# Antibody substitutions against quinol monooxygenase YgiN

The target, bacterial quinol monooxygenase YgiN, whose residues carry no prefix: MIKVIAKSFPKEGKVENILELSKELVKETLKENGCIKYEMYQDIKDPNVLIMIEEWETIEDLNSHMASEHFKRIVPKIGEYREKDSEISVCKKLI

The starting antibody Fv, with heavy (H:) and light (L:) chains each numbered sequentially: VH: QVQLLQSGAELVRPGSSVKISCKASGYDFTTNSMHWVKQRPGQGLEWIGQIFPVFDDTHYNGNFRDKATLTADKSSSTAYMHLSSLTSEDSAVYFCARSKPFLSPFDYWGQGTLVTVSA VL: DIQMTQSPASLSVSVGETVTITCRASENIYNYLIWYQQKQGKSPQLLVYAASKLADGVPSRFSGSGSGTQYSLKINSLQSEDFGSYYCQHYDPFGATFGAGTKLEIK

A model of the two together, with the target as the first chain:
């Protein structure tokens, strides 16, 4: 099991633009084999920080996700609304 | 500071093998990808393959599948490339390069390792 | 298989000129396109990623553009330190493909 925590930093006033694109991304991603969890959260203390929490069965499932049509089409569009590059942590479970 | 330090130049005979190292420092080696790139004298860049060390996940250019083997030693933060059955066509400079996860560019490169295959 | 066709193969130009280098992909690559600079005897260095985003420390005289299958790198008001080779690259989770390169030489 692979955990991914991805923080993104919207441009001022662009949170909703990212959320709209993310709805389709989440919908299509949840159909993928090996997708255990794919959910977007907002930081309570800083509403301009969005967090995607992902769980994948295998590294091959995560690689297939990044090669998918919906990922390749949607993720660059989300990137146009970001102030800076996302901060991504790829984790394994310890406890 | 992120740094990739490659092993020194190699002069080898045809039919032999060689193992090149790339020692990483200044970042988490295990959760970033390492790539290997070939450049023959006066020629362009050719991608050989990649390794994602935490999972030992490897992908190769089809032209190198029977030539190169990529490994990583997580405890020493060192990536290795083993080249087998060397010919004069394998004479080149070989670079290691890092990418962050998730379709990131090669943002840091090693200094290159010259391999010369000579009878 | 995605093929990258880079042109021109070489240019002989003077300081102060404006240069455009192109890279064509065999299919839509969704702006997953990178540009590198390599000075003679040195390792490549990242210039542009995501088709149009400048890497940290890259002068603003460099710009990347394009979409779909057609991408360009533009160098405005060329400086003496800009001579060398330039490579485009497509990348995905399974690998990378470089263009053949463009050698930029002093006239």

None of these binders has been made or tested, and all structures and binding effects are predictions.

## 1. L:p.Tyr32Arg

With the starting design as the reference, what does L:p.Tyr32Arg do in CDR-L1?

Prediction: The mutant comes out behind. L:Tyr32 rests against Lys72 and Pro76. Arginine finds a hydrogen bond to the Met66 backbone, but gives up Pro76 and brings its positive charge close to Lys72, which probably outweighs the gain.

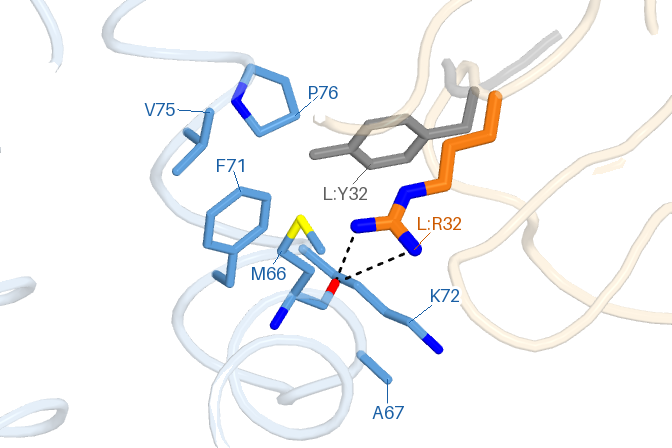
L:p.Tyr32Arg near Met66, Lys72 and Pro76, with the old side chain gray, the new one orange and the target blue. Each close-up shows one of several predicted models, with close polar atoms joined by dashes; the discussion ignores those that don't recur across predictions.

## 2. H:p.Thr58Ile

How does H:p.Thr58Ile, in CDR-H2, compare?

Prediction: It comes out ahead and becomes the reference. Neither threonine nor isoleucine keeps a steady hold on the target, and nearby H:Phe52 loses its contact with Val90. The contacts do not explain the gain.

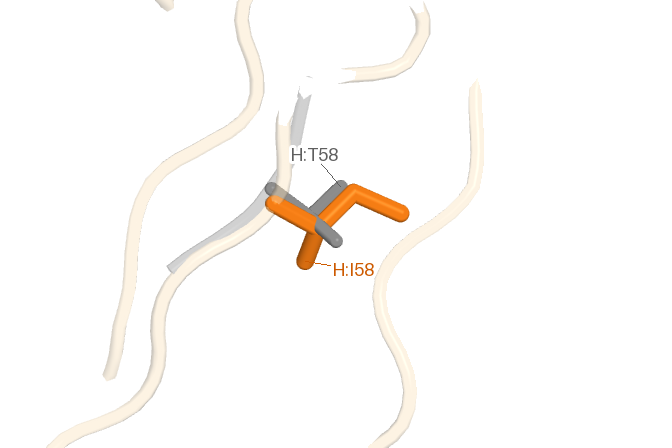
H:p.Thr58Ile, with no target residue close enough to draw.

## 3. L:p.Tyr30Arg

What follows from L:p.Tyr30Arg in CDR-L1?

Prediction: The mutant falls far behind. L:Tyr30 lies against Lys72 and Arg73, whereas the arginine version cannot be placed on the target with confidence. An aromatic ring suits the long carbon stems of these basic residues, and a third positive charge plausibly does not.

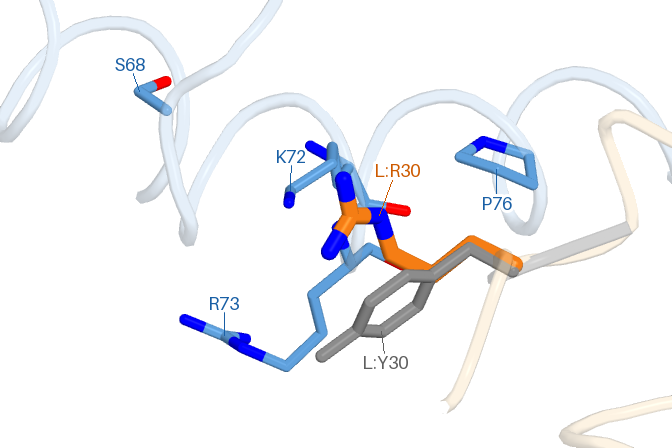
L:p.Tyr30Arg laid onto the reference pose, near Lys72 and Arg73.

## 4. L:p.Pro93Ala

What happens to CDR-L3 with L:p.Pro93Ala?

Prediction: The two come out about level, and the reference stays. Alanine keeps proline's contacts with Asn63 and Met66 but loses Ala67, so the ring seems dispensable. Elsewhere, H:Phe52 regains Val90, and L:Lys53 trades its salt bridge with Asp85 for a hydrogen bond to the Gly79 backbone.

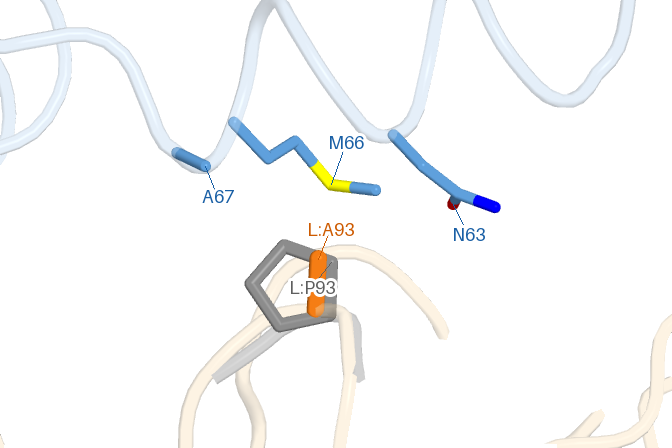
L:p.Pro93Ala beside Asn63, Met66 and Ala67.

## 5. L:p.Lys53Glu

How does the charge reversal L:p.Lys53Glu fare in CDR-L2?

Prediction: It lands far behind. The lysine forms a salt bridge with Asp85, while glutamate has no lasting partner. Since the previous mutant loses that bridge at no evident cost, the trouble may be that an acid suits neither Asp85 nor the alternative partner, the Gly79 backbone.

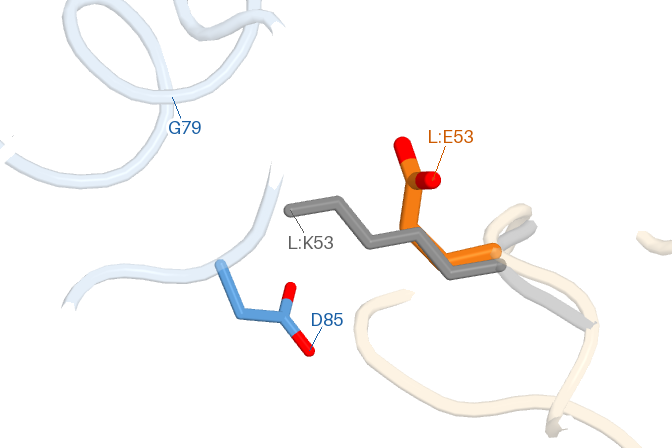
L:p.Lys53Glu with Gly79 and Asp85.

## 6. L:p.Phe94Glu

What is the effect of L:p.Phe94Glu in CDR-L3?

Prediction: The mutant comes out behind. L:Phe94 covers Asn63 and Ala67 on a target helix, and glutamate holds on to neither. This uncharged patch probably offers too little to draw a carboxylate out of water.

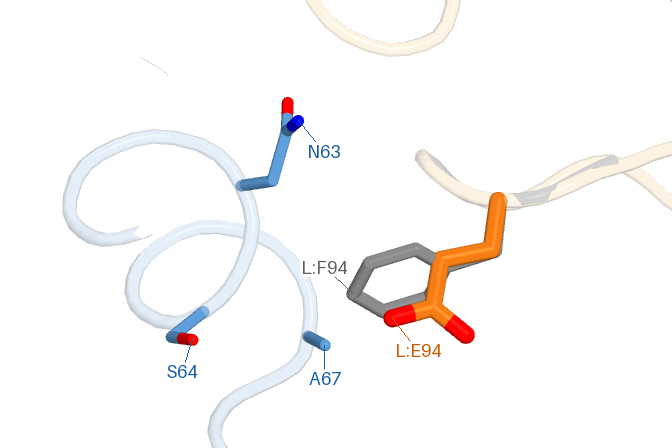
L:p.Phe94Glu near Asn63, Ser64 and Ala67.

## 7. H:p.Phe55Tyr

Where does adding a hydroxyl in CDR-H2, with H:p.Phe55Tyr, leave the design?

Prediction: It ends up behind the reference. There, H:Phe55 sits against Ile2, Ile59 and Val90, while tyrosine keeps only the two isoleucines. A polar tip is likely a poor match for this hydrocarbon surface.

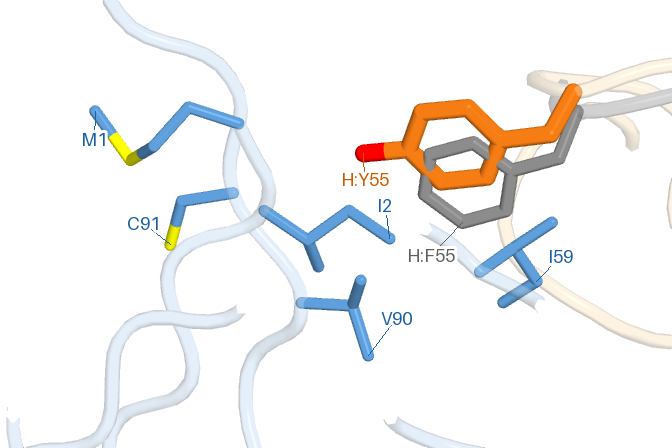
H:p.Phe55Tyr among Ile2, Ile59 and Val90.

## 8. H:p.Phe102Glu and L:p.Tyr30Gln

What comes of pairing H:p.Phe102Glu in CDR-H3 with L:p.Tyr30Gln in CDR-L1?

Prediction: The pair comes out far behind. H:Phe102 fills a hydrophobic pocket formed by Val4, Leu62, Met66, Ile88 and Val90. Glutamate retains only Met66 and Ile88 and approaches the like-charged Glu54. L:Gln30 keeps Lys72 but loses Arg73, and the L:Lys53 salt bridge also disappears. Both substitutions look costly, though their shares cannot be separated.

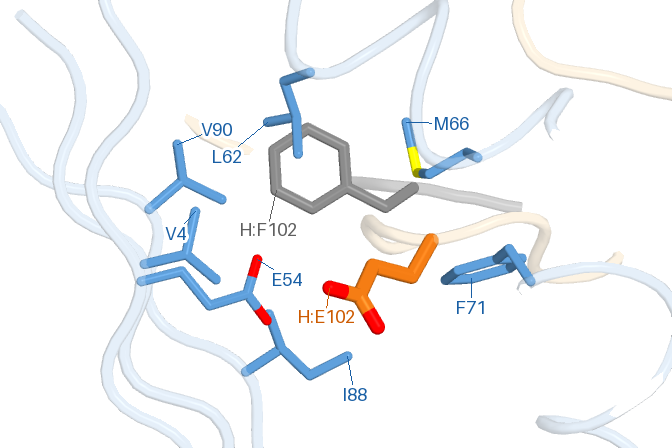
H:p.Phe102Glu with Val4, Glu54, Leu62, Met66, Ile88 and Val90.

## 9. L:p.Tyr32Phe

And what about removing a hydroxyl in CDR-L1, with L:p.Tyr32Phe?

Prediction: This mutant moves ahead and is the new reference. Phenylalanine preserves the contacts with Lys72 and Pro76 and adds Phe71, suggesting that a wholly nonpolar ring settles better against this helix. Meanwhile, L:Lys53 switches from Asp85 to the Gly79 backbone, and L:Phe94 lets go of Ala67.

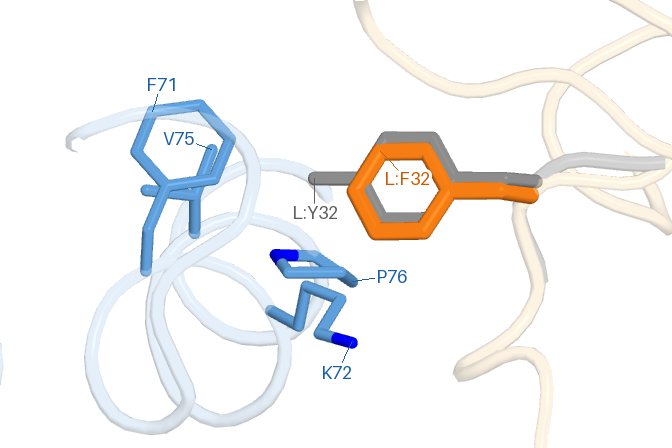
L:p.Tyr32Phe beside Phe71, Lys72 and Pro76.

## 10. H:p.Leu103Phe and L:p.Tyr30Val

How do H:p.Leu103Phe in CDR-H3 and L:p.Tyr30Val in CDR-L1 fare together?

Prediction: They fall far behind. In the reference, H:Leu103 touches Met66 and Phe71, and L:Tyr30 lies along Lys72 and Arg73. The mutant has no reliable pose to inspect. Phenylalanine may crowd its site, or valine may be too short to replace the ring, but neither is isolated.

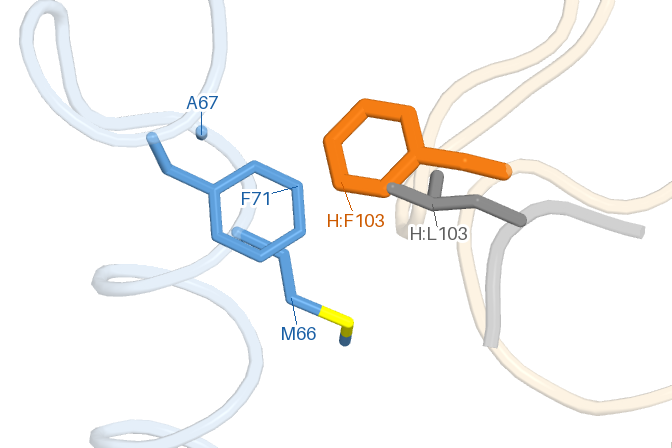
H:p.Leu103Phe laid onto the reference pose, near Met66, Ala67 and Phe71.

## 11. L:p.Tyr30Ser and L:p.Phe32Tyr

What results from combining L:p.Tyr30Ser and L:p.Phe32Tyr within CDR-L1?

Prediction: The combination comes out far behind. L:Ser30 reaches Lys72 but not Arg73, and the restored L:Tyr32 loses Phe71, while L:Lys53 returns to Asp85. The reversion undoes the gain of mutant 9, and the loss of the ring at L:30 probably adds to the cost.

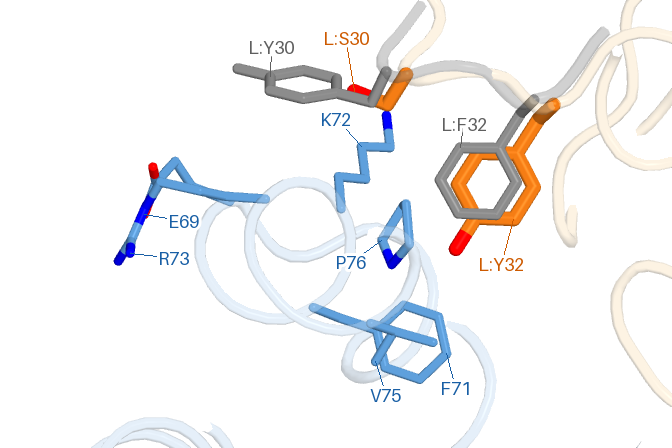
L:p.Phe32Tyr and L:p.Tyr30Ser with Phe71, Lys72, Arg73 and Pro76.

## 12. H:p.Thr31Val and H:p.Phe102Leu

What do H:p.Thr31Val in CDR-H1 and H:p.Phe102Leu in CDR-H3 do jointly?

Prediction: The mutant comes out ahead, and both substitutions enter the reference. H:Val31 only grazes Val90, as threonine does. H:Leu102 reaches the same pocket residues as phenylalanine: Val4, Leu62, Met66, Ile88 and Val90. The pocket thus seems not to need an aromatic ring, but the unchanged contacts neither explain the gain nor assign it to one substitution.

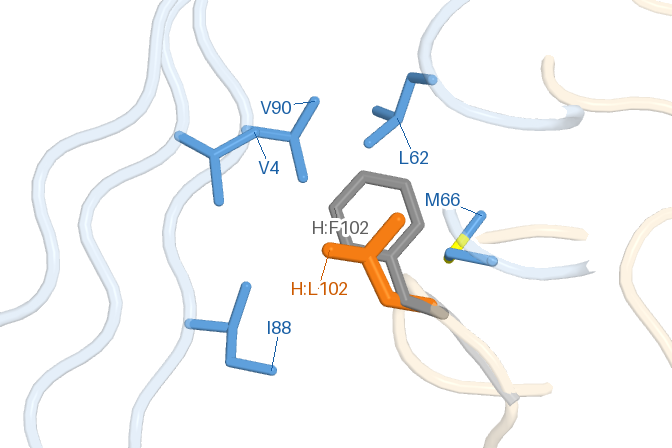
H:p.Phe102Leu among Val4, Leu62, Met66, Ile88 and Val90.

## 13. H:p.Leu102Val

How does the design respond to H:p.Leu102Val at the same CDR-H3 position?

Prediction: It drops behind. Valine still touches Met66 and Ile88 but loses Val4, Leu62 and Val90, and L:Lys53 moves back to Asp85. Valine is hydrophobic but one carbon shorter, so reach appears to matter as well as chemistry.

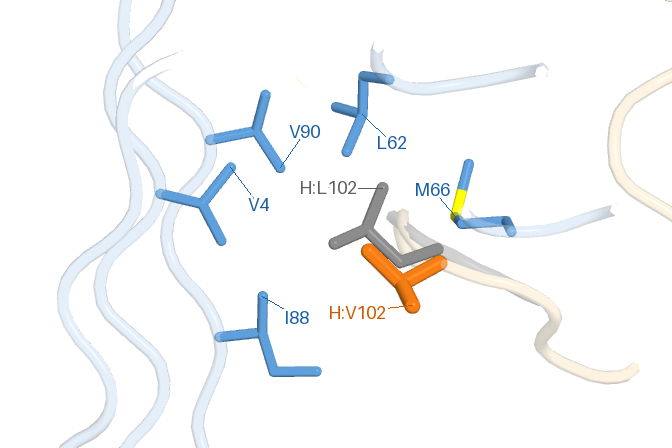
H:p.Leu102Val with Val4, Leu62, Met66, Ile88 and Val90.

## 14. H:p.Leu102Ala and L:p.Phe32Val

What happens when H:p.Leu102Ala in CDR-H3 accompanies L:p.Phe32Val in CDR-L1?

Prediction: The double mutant trails far behind. H:Ala102 merely brushes Met66 and Ile88, and L:Val32 no longer holds Phe71, Lys72 or Pro76. In addition, H:Phe55 loses Val90 and H:Leu103 loses Met66. Shrinking two anchors probably loosens the wider interface, although the cost of each is unknown.

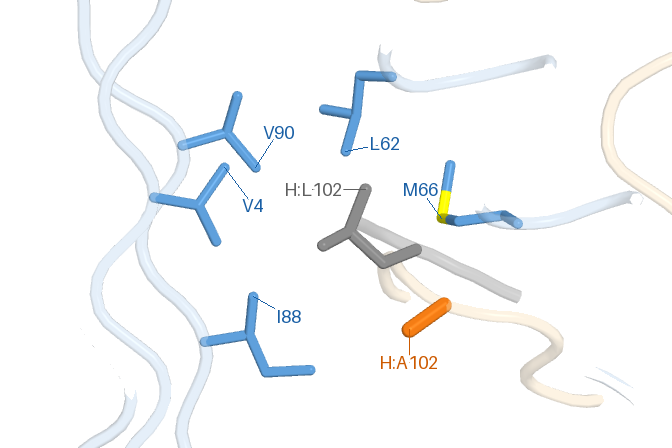
H:p.Leu102Ala near Val4, Leu62, Met66, Ile88 and Val90.

## 15. L:p.Tyr49His

What does the framework substitution L:p.Tyr49His bring?

Prediction: It comes out roughly even, leaving the reference in place. L:Tyr49 both leans on Asp85 and forms a hydrogen bond with it, while histidine keeps just the bond. That polar link may be all this loop residue needs.

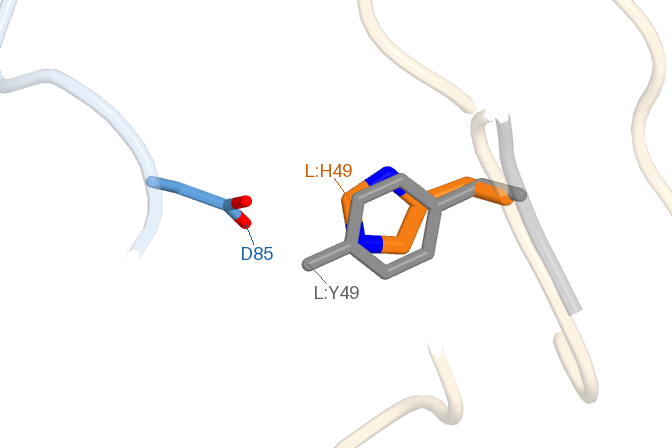
L:p.Tyr49His beside Asp85.

## 16. L:p.Tyr30Val and L:p.Pro93Tyr

How does L:p.Tyr30Val in CDR-L1 fare alongside L:p.Pro93Tyr in CDR-L3?

Prediction: Together they finish far behind. L:Tyr30 contacts Lys72 and Arg73, and L:Pro93 sits against Asn63, Met66 and Ala67, but the mutant yields no trustworthy pose. Mutant 10 shares L:Val30 and also lacks one, which casts suspicion on valine without clearing the bulky L:Tyr93.

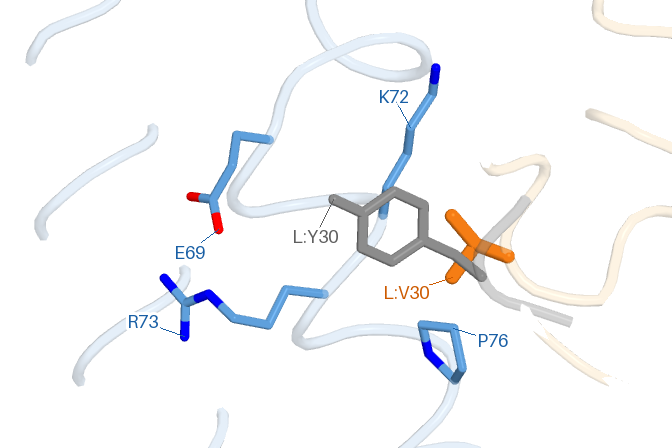
L:p.Tyr30Val near Glu69, Lys72, Arg73 and Pro76.

## 17. H:p.Leu102Asn

What is the outcome of H:p.Leu102Asn in CDR-H3?

Prediction: The mutant comes out far behind. Of leucine's pocket contacts, only Ile88 survives. Asparagine is close to leucine in size and shape, so the likely cause is its polar amide, which a hydrophobic pocket cannot compensate for leaving water.

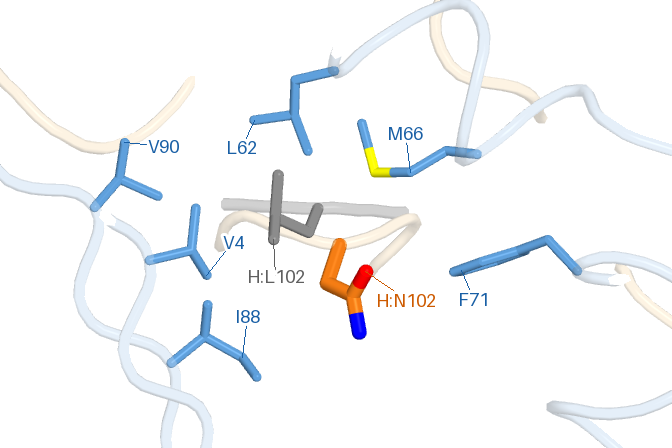
H:p.Leu102Asn with Val4, Leu62, Met66, Phe71, Ile88 and Val90.

## What the predictions favor against YgiN

The best design is mutant 12, carrying H:p.Thr31Val, H:p.Thr58Ile, H:p.Phe102Leu and L:p.Tyr32Phe. It comes out far ahead of the start in the prediction, with a confidently modelled interface.

Its sequence: VH: QVQLLQSGAELVRPGSSVKISCKASGYDFTVNSMHWVKQRPGQGLEWIGQIFPVFDDIHYNGNFRDKATLTADKSSSTAYMHLSSLTSEDSAVYFCARSKPLLSPFDYWGQGTLVTVSA VL: DIQMTQSPASLSVSVGETVTITCRASENIYNFLIWYQQKQGKSPQLLVYAASKLADGVPSRFSGSGSGTQYSLKINSLQSEDFGSYYCQHYDPFGATFGAGTKLEIK

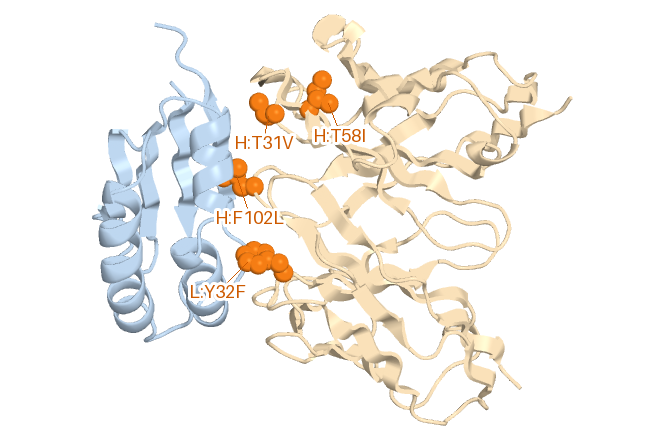
The final complex, with the target pale blue, the binder pale orange and side chains that differ from the start as orange spheres.

The predictions favor a large hydrophobic side chain at H:102, leucine or phenylalanine, to fill the pocket of Val4, Leu62, Met66, Ile88 and Val90. Shorter or polar residues lose much of that contact. Beside it, H:Leu103 covers Met66 and Phe71. Phenylalanine is preferred to tyrosine both at H:55, against Ile2, Ile59 and Val90, and at L:32, against Phe71, Lys72 and Pro76.

Tyrosine is favored at L:30, along Lys72 and Arg73. Every mutant replacing it falls far behind, though only arginine is tried alone. L:Phe94 is worth keeping near Asn63. Toward Asp85 and Gly79, the models favor lysine at L:53 and accept tyrosine or histidine at L:49, while L:93 tolerates proline or alanine. H:Ile58 helps for reasons the contacts do not reveal, and the separate value of H:Val31 is unknown.

The changes to avoid, on these predictions, are arginine beside Lys72 and Arg73, glutamate at L:53 or L:94, and anything that shrinks the hydrophobic anchors below leucine's reach or makes them polar.